Tuning a nanobody against groES

The nanobody covers a patch of a eukaryotic groES protein made of the N-terminal segment, a neighboring group of largely hydrophobic strands, and the loops around them. This surface mixes nonpolar side chains with basic residues and exposed backbone.

Target sequence: MAQLMSVARRLKPLLDRVLVEKAVTPTVSAGGILLPETTTKVNSGVVVATGPGSKTKDGTLIPCDVKNGDTVLLPEYGGTPVKLEGHEGKEFLLYRNDDILGVLED

Starting nanobody: EVQLVESGGGLVQPGGSLTLSCAASGFTFRVYIMAWYRQAPGKKRELVAGVDLGGNTEYMDSVKGRFTISRDNAKNSVYLQMNSLRAEDTAVYYCAAMAYSSDDPAYWGQGTLVTVSS

A model of the two together, with the target as the first chain:
Amino acid sequence: MAQLMSVARRLKPLLDRVLVEKAVTPTVSAGGILLPETTTKVNSGVVVATGPGSKTKDGTLIPCDVKNGDTVLLPEYGGTPVKLEGHEGKEFLLYRNDDILGVLED
Amino acid sequence: EVQLVESGGGLVQPGGSLTLSCAASGFTFRVYIMAWYRQAPGKKRELVAGVDLGGNTEYMDSVKGRFTISRDNAKNSVYLQMNSLRAEDTAVYYCAAMAYSSDDPAYWGQGTLVTVSS
């Protein structure tokens, strides 16, 4: 592949780590009314990238349970914040596969 | 099922303009890197332009200043505006999607032919 796709440095998660873009909690309703901070809190995000998975002591690969594009429910604590070049307005977090609570399906 | 459907190709005179469109479905478009590739007869497929999930763009040297890639996440679409077309731009143009952490496209369209001829 040529240098053309050498845009901003990309994070490639290792092992069973999962890079998630956290959902933004709205502060204003559709009608323009400010929302109280306690009205809605959803700790969710969209999977941007996954690592290849973890390995057992025998070398067997255990892949991540989530895929790129999944909407996931996140724990209240435990994510490692990440700042990505070229994406400064977005909140990214790294989680271990086992720490993600579930996939939200429509 | 994932689909990438290109449109907008055709015959155009040197110096002319075309806009290529690619409509995407079946995957979470906004978290993928989108790109246009092209392949002229007898040549290897080459990357023309890319746009990442944050809107950052890159171009091959020979098209800089003439081509503009853009994306519209609300419409799951990516575009290539081609201006000041030259005979060497003649090729089949392919829309492609790449996972954020991958160096190779996961999905390809079927291609749209652009012919630049006097």

Every structure and outcome here is a computed view of the interface, and none is a laboratory measurement. Swaps are always in the binder, and each design is built on the best design so far.

1. The first design is G54I+E58K+A99D. In CDR2, the G54 backbone hydrogen-bonds to target H87, and E58 rests against target L4 and V7; in CDR3, A99 grazes target R10 and N68. The binder with these swaps is predicted to underperform the starting design by a wide margin. No reliable binding pose emerges. Added bulk or altered charge could be responsible, but the swaps cannot be judged separately.

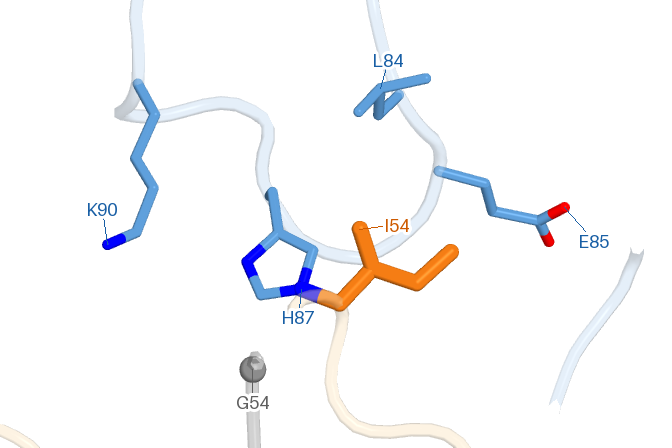
G54I is shown near target L84, H87 and K90, with the old side chain gray, the new one orange and target residues blue. In every panel, a dashed line is a polar contact in that particular model; only those that persist from model to model count as bonds in the text.

2. V31Y enlarges a CDR1 residue that lies against target V46, on a strand. Here the swap lowers predicted binding. The binder's placement becomes uncertain, perhaps because a site that holds valine has too little room for an aromatic ring.

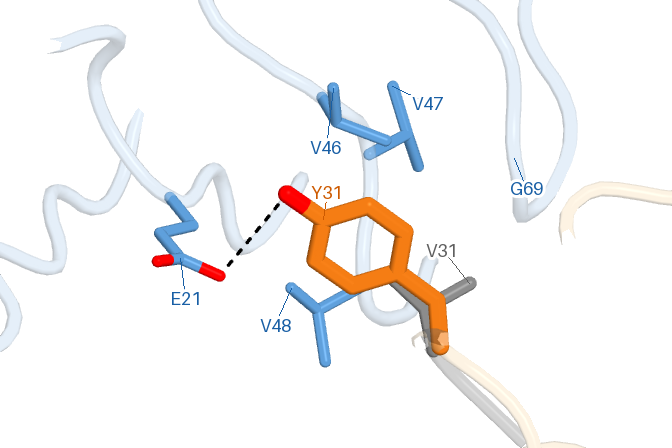
V31Y is shown with target E21, V46 and G69.

3. D104Y replaces a CDR3 aspartate that has no consistent target contact. As far as predicted binding goes, the swap is neutral and is not kept. Tyrosine finds no steady partner either, which probably explains the indifference.

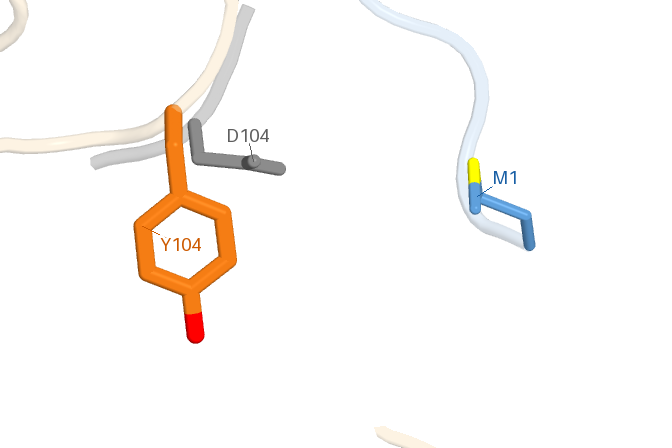
D104Y is shown near target M1.

4. S101W replaces a small CDR3 residue lying against target K12. Compared with the starting design, the modelled binding advantage stays with serine. The variant has no dependable pose, suggesting that the large indole is hard to accommodate.

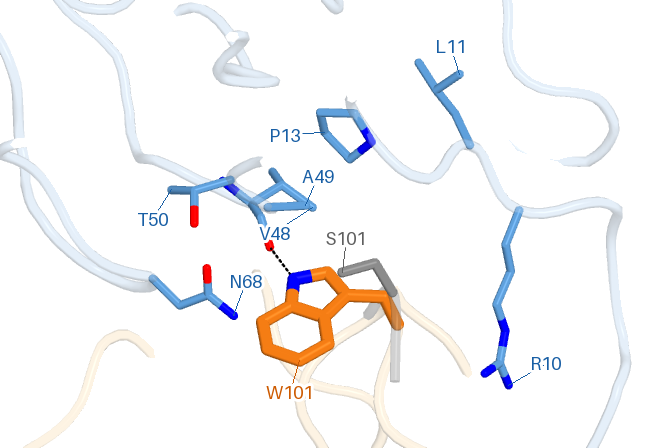
S101W is shown among target R10, P13, A49 and N68.

5. G54S adds a small polar side chain where glycine meets target H87 through a backbone hydrogen bond. The binder with G54S is predicted to outbind the starting design and becomes the best design so far. Serine both touches and hydrogen-bonds to target H87, so its hydroxyl plausibly suits the imidazole. Elsewhere, binder L53 settles against target K90, and binder Y100 gains a hydrogen bond to the backbone of target R9.

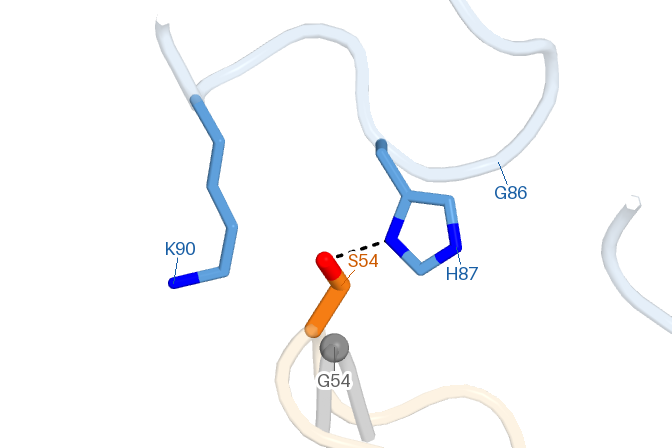
G54S is shown with target G86, H87 and K90.

6. N56T alters a CDR2 asparagine that touches target A8 and hydrogen-bonds to the backbone of target G86. Here the swap sharply lowers computed binding. No clear pose remains. Threonine is shorter and branches near the backbone, so it may be unable to bridge these two target loops.

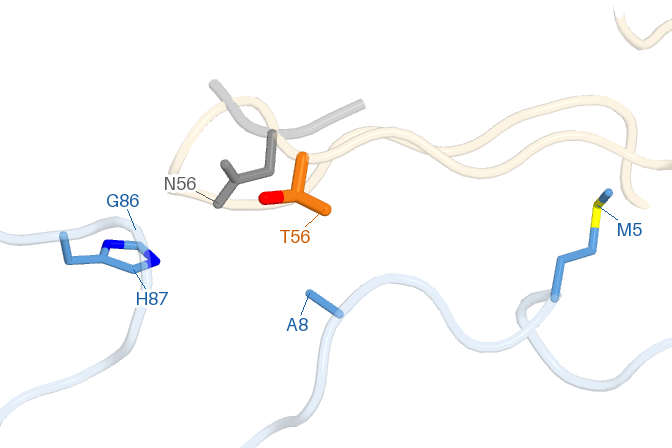
N56T is shown with target A8, G86 and H87.

7. N56T+A99D again replaces the asparagine contacting target A8 and G86, along with an alanine that brushes target N68. For predicted binding, the pair is strongly detrimental. The pose is again unresolved. Since N56T alone causes a large drop, this says little about A99D except that it provides no rescue.

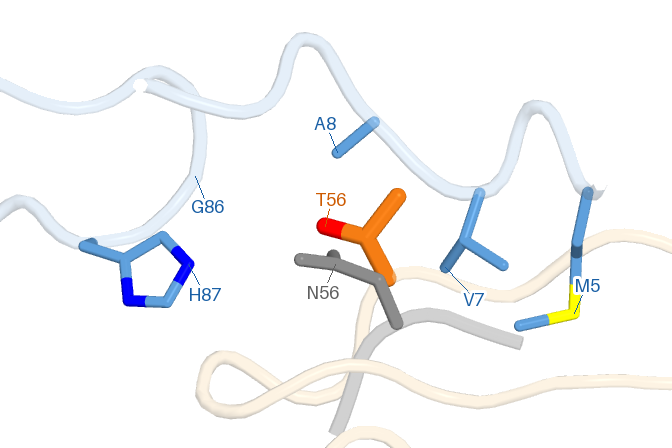
N56T is shown among target M5, V7, A8 and G86.

8. D104T removes the charge from a residue that now skims target M1. Against the best design so far, computed binding is a tie, and aspartate stays. Threonine makes no lasting contact, and binder S101 loses its packing against target K12 at no evident cost. Position 104 again appears peripheral.

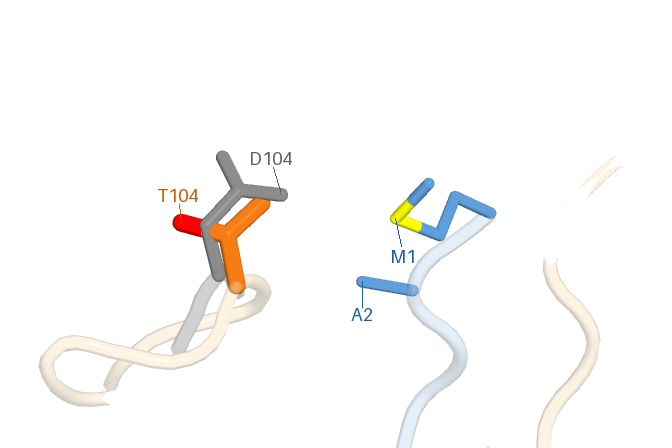
D104T is shown near target M1 and A2.

9. The next design is S54A+T57I+Y100F. S54 hydrogen-bonds to target H87, and T57 grazes target M5 and V7. In CDR3, Y100 lies against target R10, L11, L19 and V48, with side-chain hydrogen bonds to the target backbone at R9 and L11. This binder is expected to match the best design so far and is set aside. A54 still touches target H87, but binder D52 now supplies the hydrogen bond, and binder L53 loses contact with that histidine. I57 only brushes target L4. F100 gives up the hydroxyl's bonds and reaches target L84 and H87. Gains and losses may cancel.

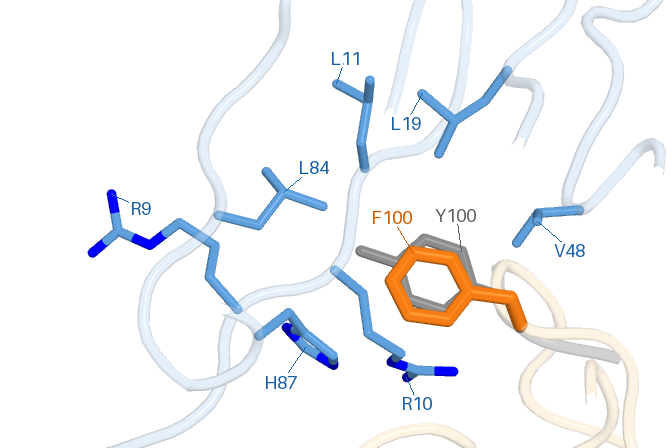
Y100F is shown among target R10, L19, V48, L84 and H87.

10. N56L puts a similarly sized nonpolar residue in place of the asparagine contacting target A8 and G86. Here the swap lowers modelled binding. Leucine touches target G86 without hydrogen-bonding to it, and binder L53 loses its packing with target K90. New contacts from binder R30 to target V46 and binder D52 to target H87 do not compensate. Together with N56T, this suggests that both the reach and the polarity of the amide matter.

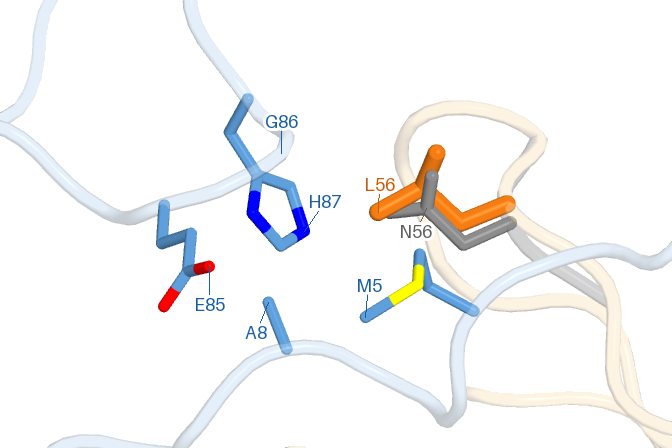
N56L is shown with target A8, E85, G86 and H87.

11. E58G+M98I changes residues facing the target's N-terminal segment. E58 now lies against target M5 and hydrogen-bonds to target M5 and S6, while M98 in CDR3 contacts target L4. As far as predicted binding goes, the pair is beneficial and joins G54S. G58 makes only glancing contact with target L4 and M5, while I98 and binder framework residue L47 both meet target M1. Binder D103 loses its salt bridge to target K12. Better nonpolar packing may outweigh the lost polar bonds, though neither swap can be credited alone.

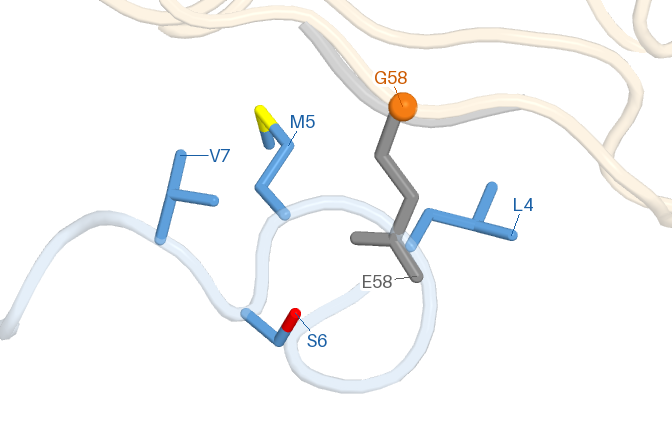
E58G is shown beside target L4, M5, S6 and V7.

12. Y100F, now alone, removes the hydroxyl that bonds to the target backbone at R9 and L11. Against the best design so far, the predicted binding advantage goes to the variant, which is kept. F100 retains the backbone hydrogen bond to target R10 and packing with target R10, L19 and V48, while exchanging target L11 for L84 and H87. Binder D103 regains its salt bridge to target K12. This largely nonpolar pocket seems to prefer a plain ring; in design 9, the accompanying swaps or the different background may have hidden the benefit.

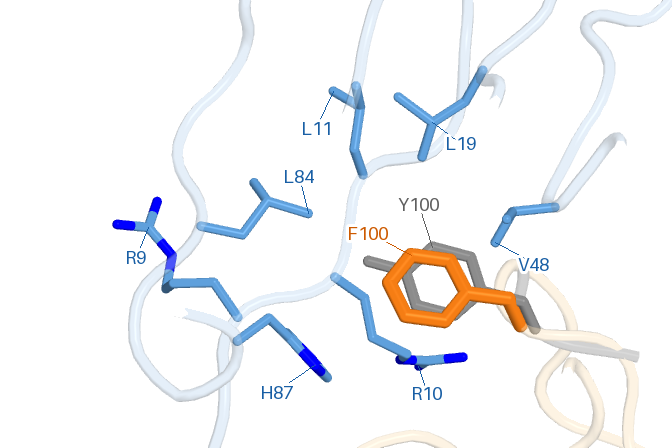
Y100F is shown with target R9, L11, L19, V48 and L84.

13. S101W is tried in this newer background, where serine still rests against target K12. The binder with S101W is predicted to underperform the best design so far. Tryptophan touches target K12 and A49, and its backbone hydrogen-bonds to target R10, but binder D103 loses the bridge to target K12. As in design 4, bulk may disturb the seating of CDR3.

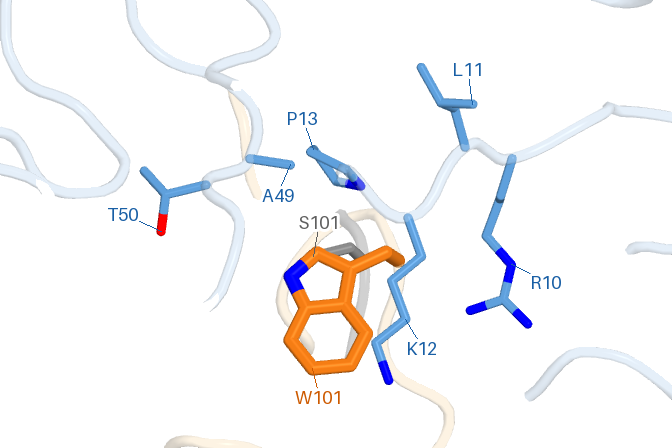
S101W is shown with target R10, K12 and A49.

14. L53I+A99P+S101E spans CDR2 and CDR3. L53 contacts target K90, A99 grazes target N68, and S101 contacts target K12. Here the swaps raise predicted binding, and all are carried forward. I53 touches target F92 as well as K90. E101 keeps target K12, adds target A49 and hydrogen-bonds to target N68, which binder Y32 now also touches. P99 makes little contact but may stiffen its loop. The share due to each swap is unknown.

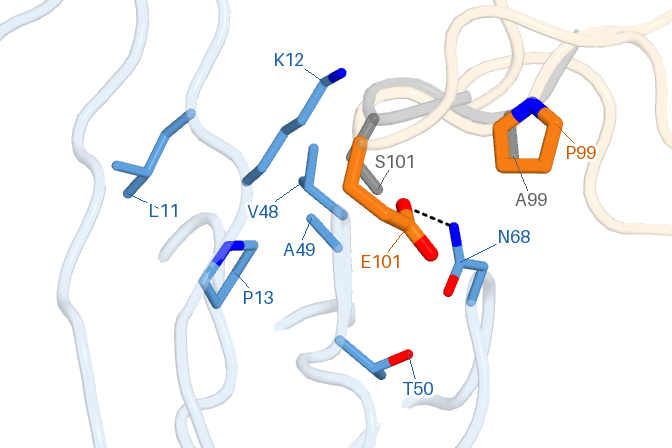
S101E+A99P is shown with target K12, A49, T50 and N68.

15. I33L moves the branch point of a CDR1 residue in faint contact with target M5 and R10. For computed binding, the swap is neutral and is not adopted. Leucine lies more fully against target R10, but that contact apparently adds little.

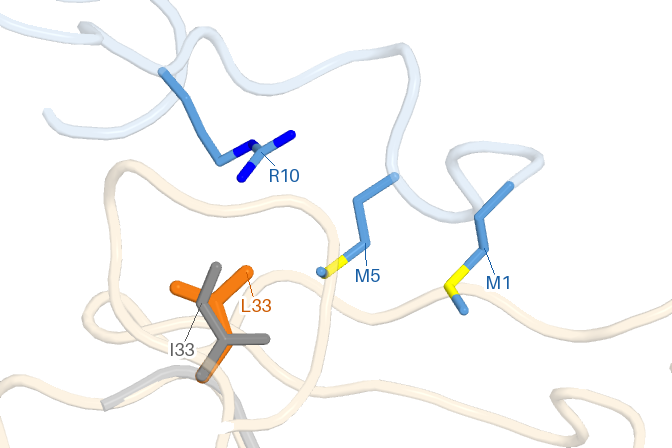
I33L is shown with target M1, M5 and R10.

16. T57M lengthens a CDR2 residue that skims target L4 and M5. Against the best design so far, predicted binding is level, so threonine stays. Methionine touches the same residues just as lightly, as might be expected at the rim of an interface.

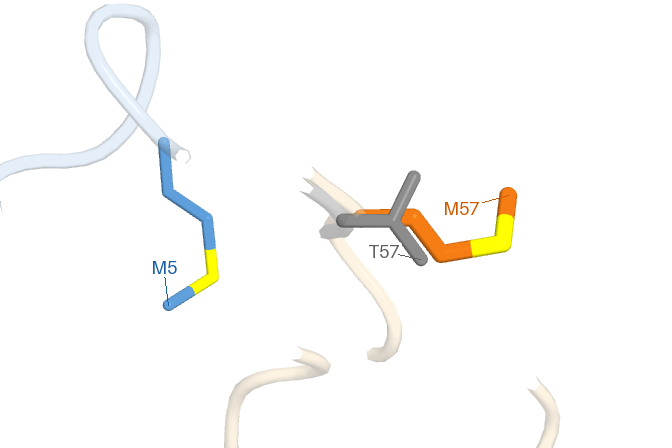
T57M is shown near target M5.

17. E101N removes the charge from the residue that touches target K12 and A49 and hydrogen-bonds to target N68. The binder with E101N is predicted to match the best design so far, and glutamate is retained. Asparagine preserves those contacts and adds a hydrogen bond to the backbone of target T50, suggesting that a negative charge is not required here.

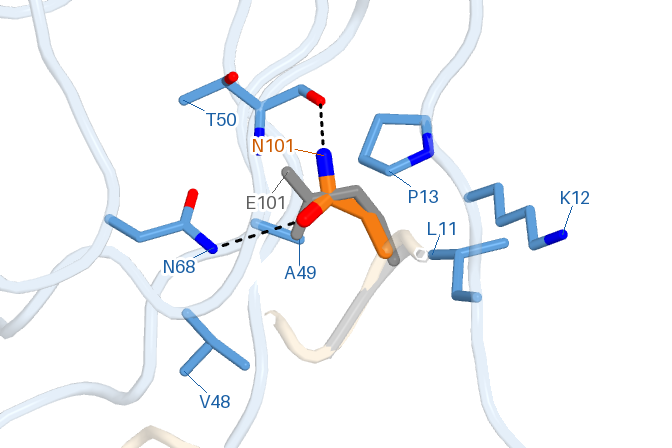
E101N is shown with target K12, A49, T50 and N68.

The best design overall is design 14, which carries L53I+G54S+E58G+M98I+A99P+Y100F+S101E. It is predicted to bind far better than the starting nanobody, and its interface is modelled with confidence.

Final sequence: EVQLVESGGGLVQPGGSLTLSCAASGFTFRVYIMAWYRQAPGKKRELVAGVDISGNTGYMDSVKGRFTISRDNAKNSVYLQMNSLRAEDTAVYYCAAIPFESDDPAYWGQGTLVTVSS

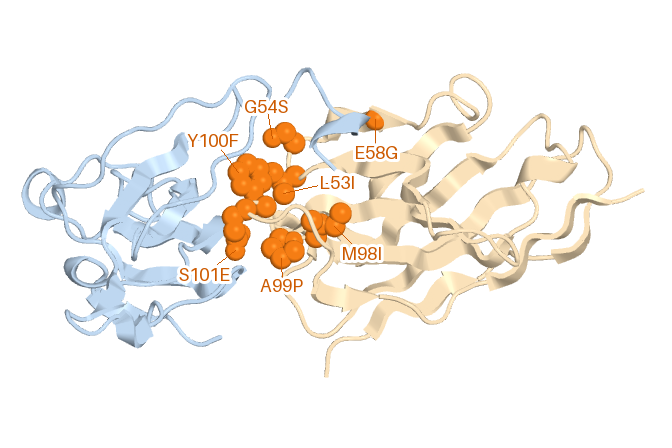
The final complex is shown with the target pale blue, the binder pale orange and side chains that differ from the start as orange spheres.

The predictions favor a binder anchored through CDR3. Phenylalanine at position 100 sits among target L19, V48 and L84, the backbones of binder F100 and S102 bond to target R10, and binder D103 pairs with target R10 and K12. Binder position 101 suits a medium-sized polar residue, glutamate or asparagine, that reaches target N68.

In CDR2, they favor serine at 54 for target H87 and asparagine at 56 for the backbone of target G86. Binder G58 and I98 are supported only as a pair, and I53 and P99 only together with E101. The swaps tried at binder positions 33, 57 and 104 bring no evident gain. The changes to avoid are tyrosine at 31, tryptophan at 101, threonine or leucine at 56, and the combination G54I+E58K+A99D.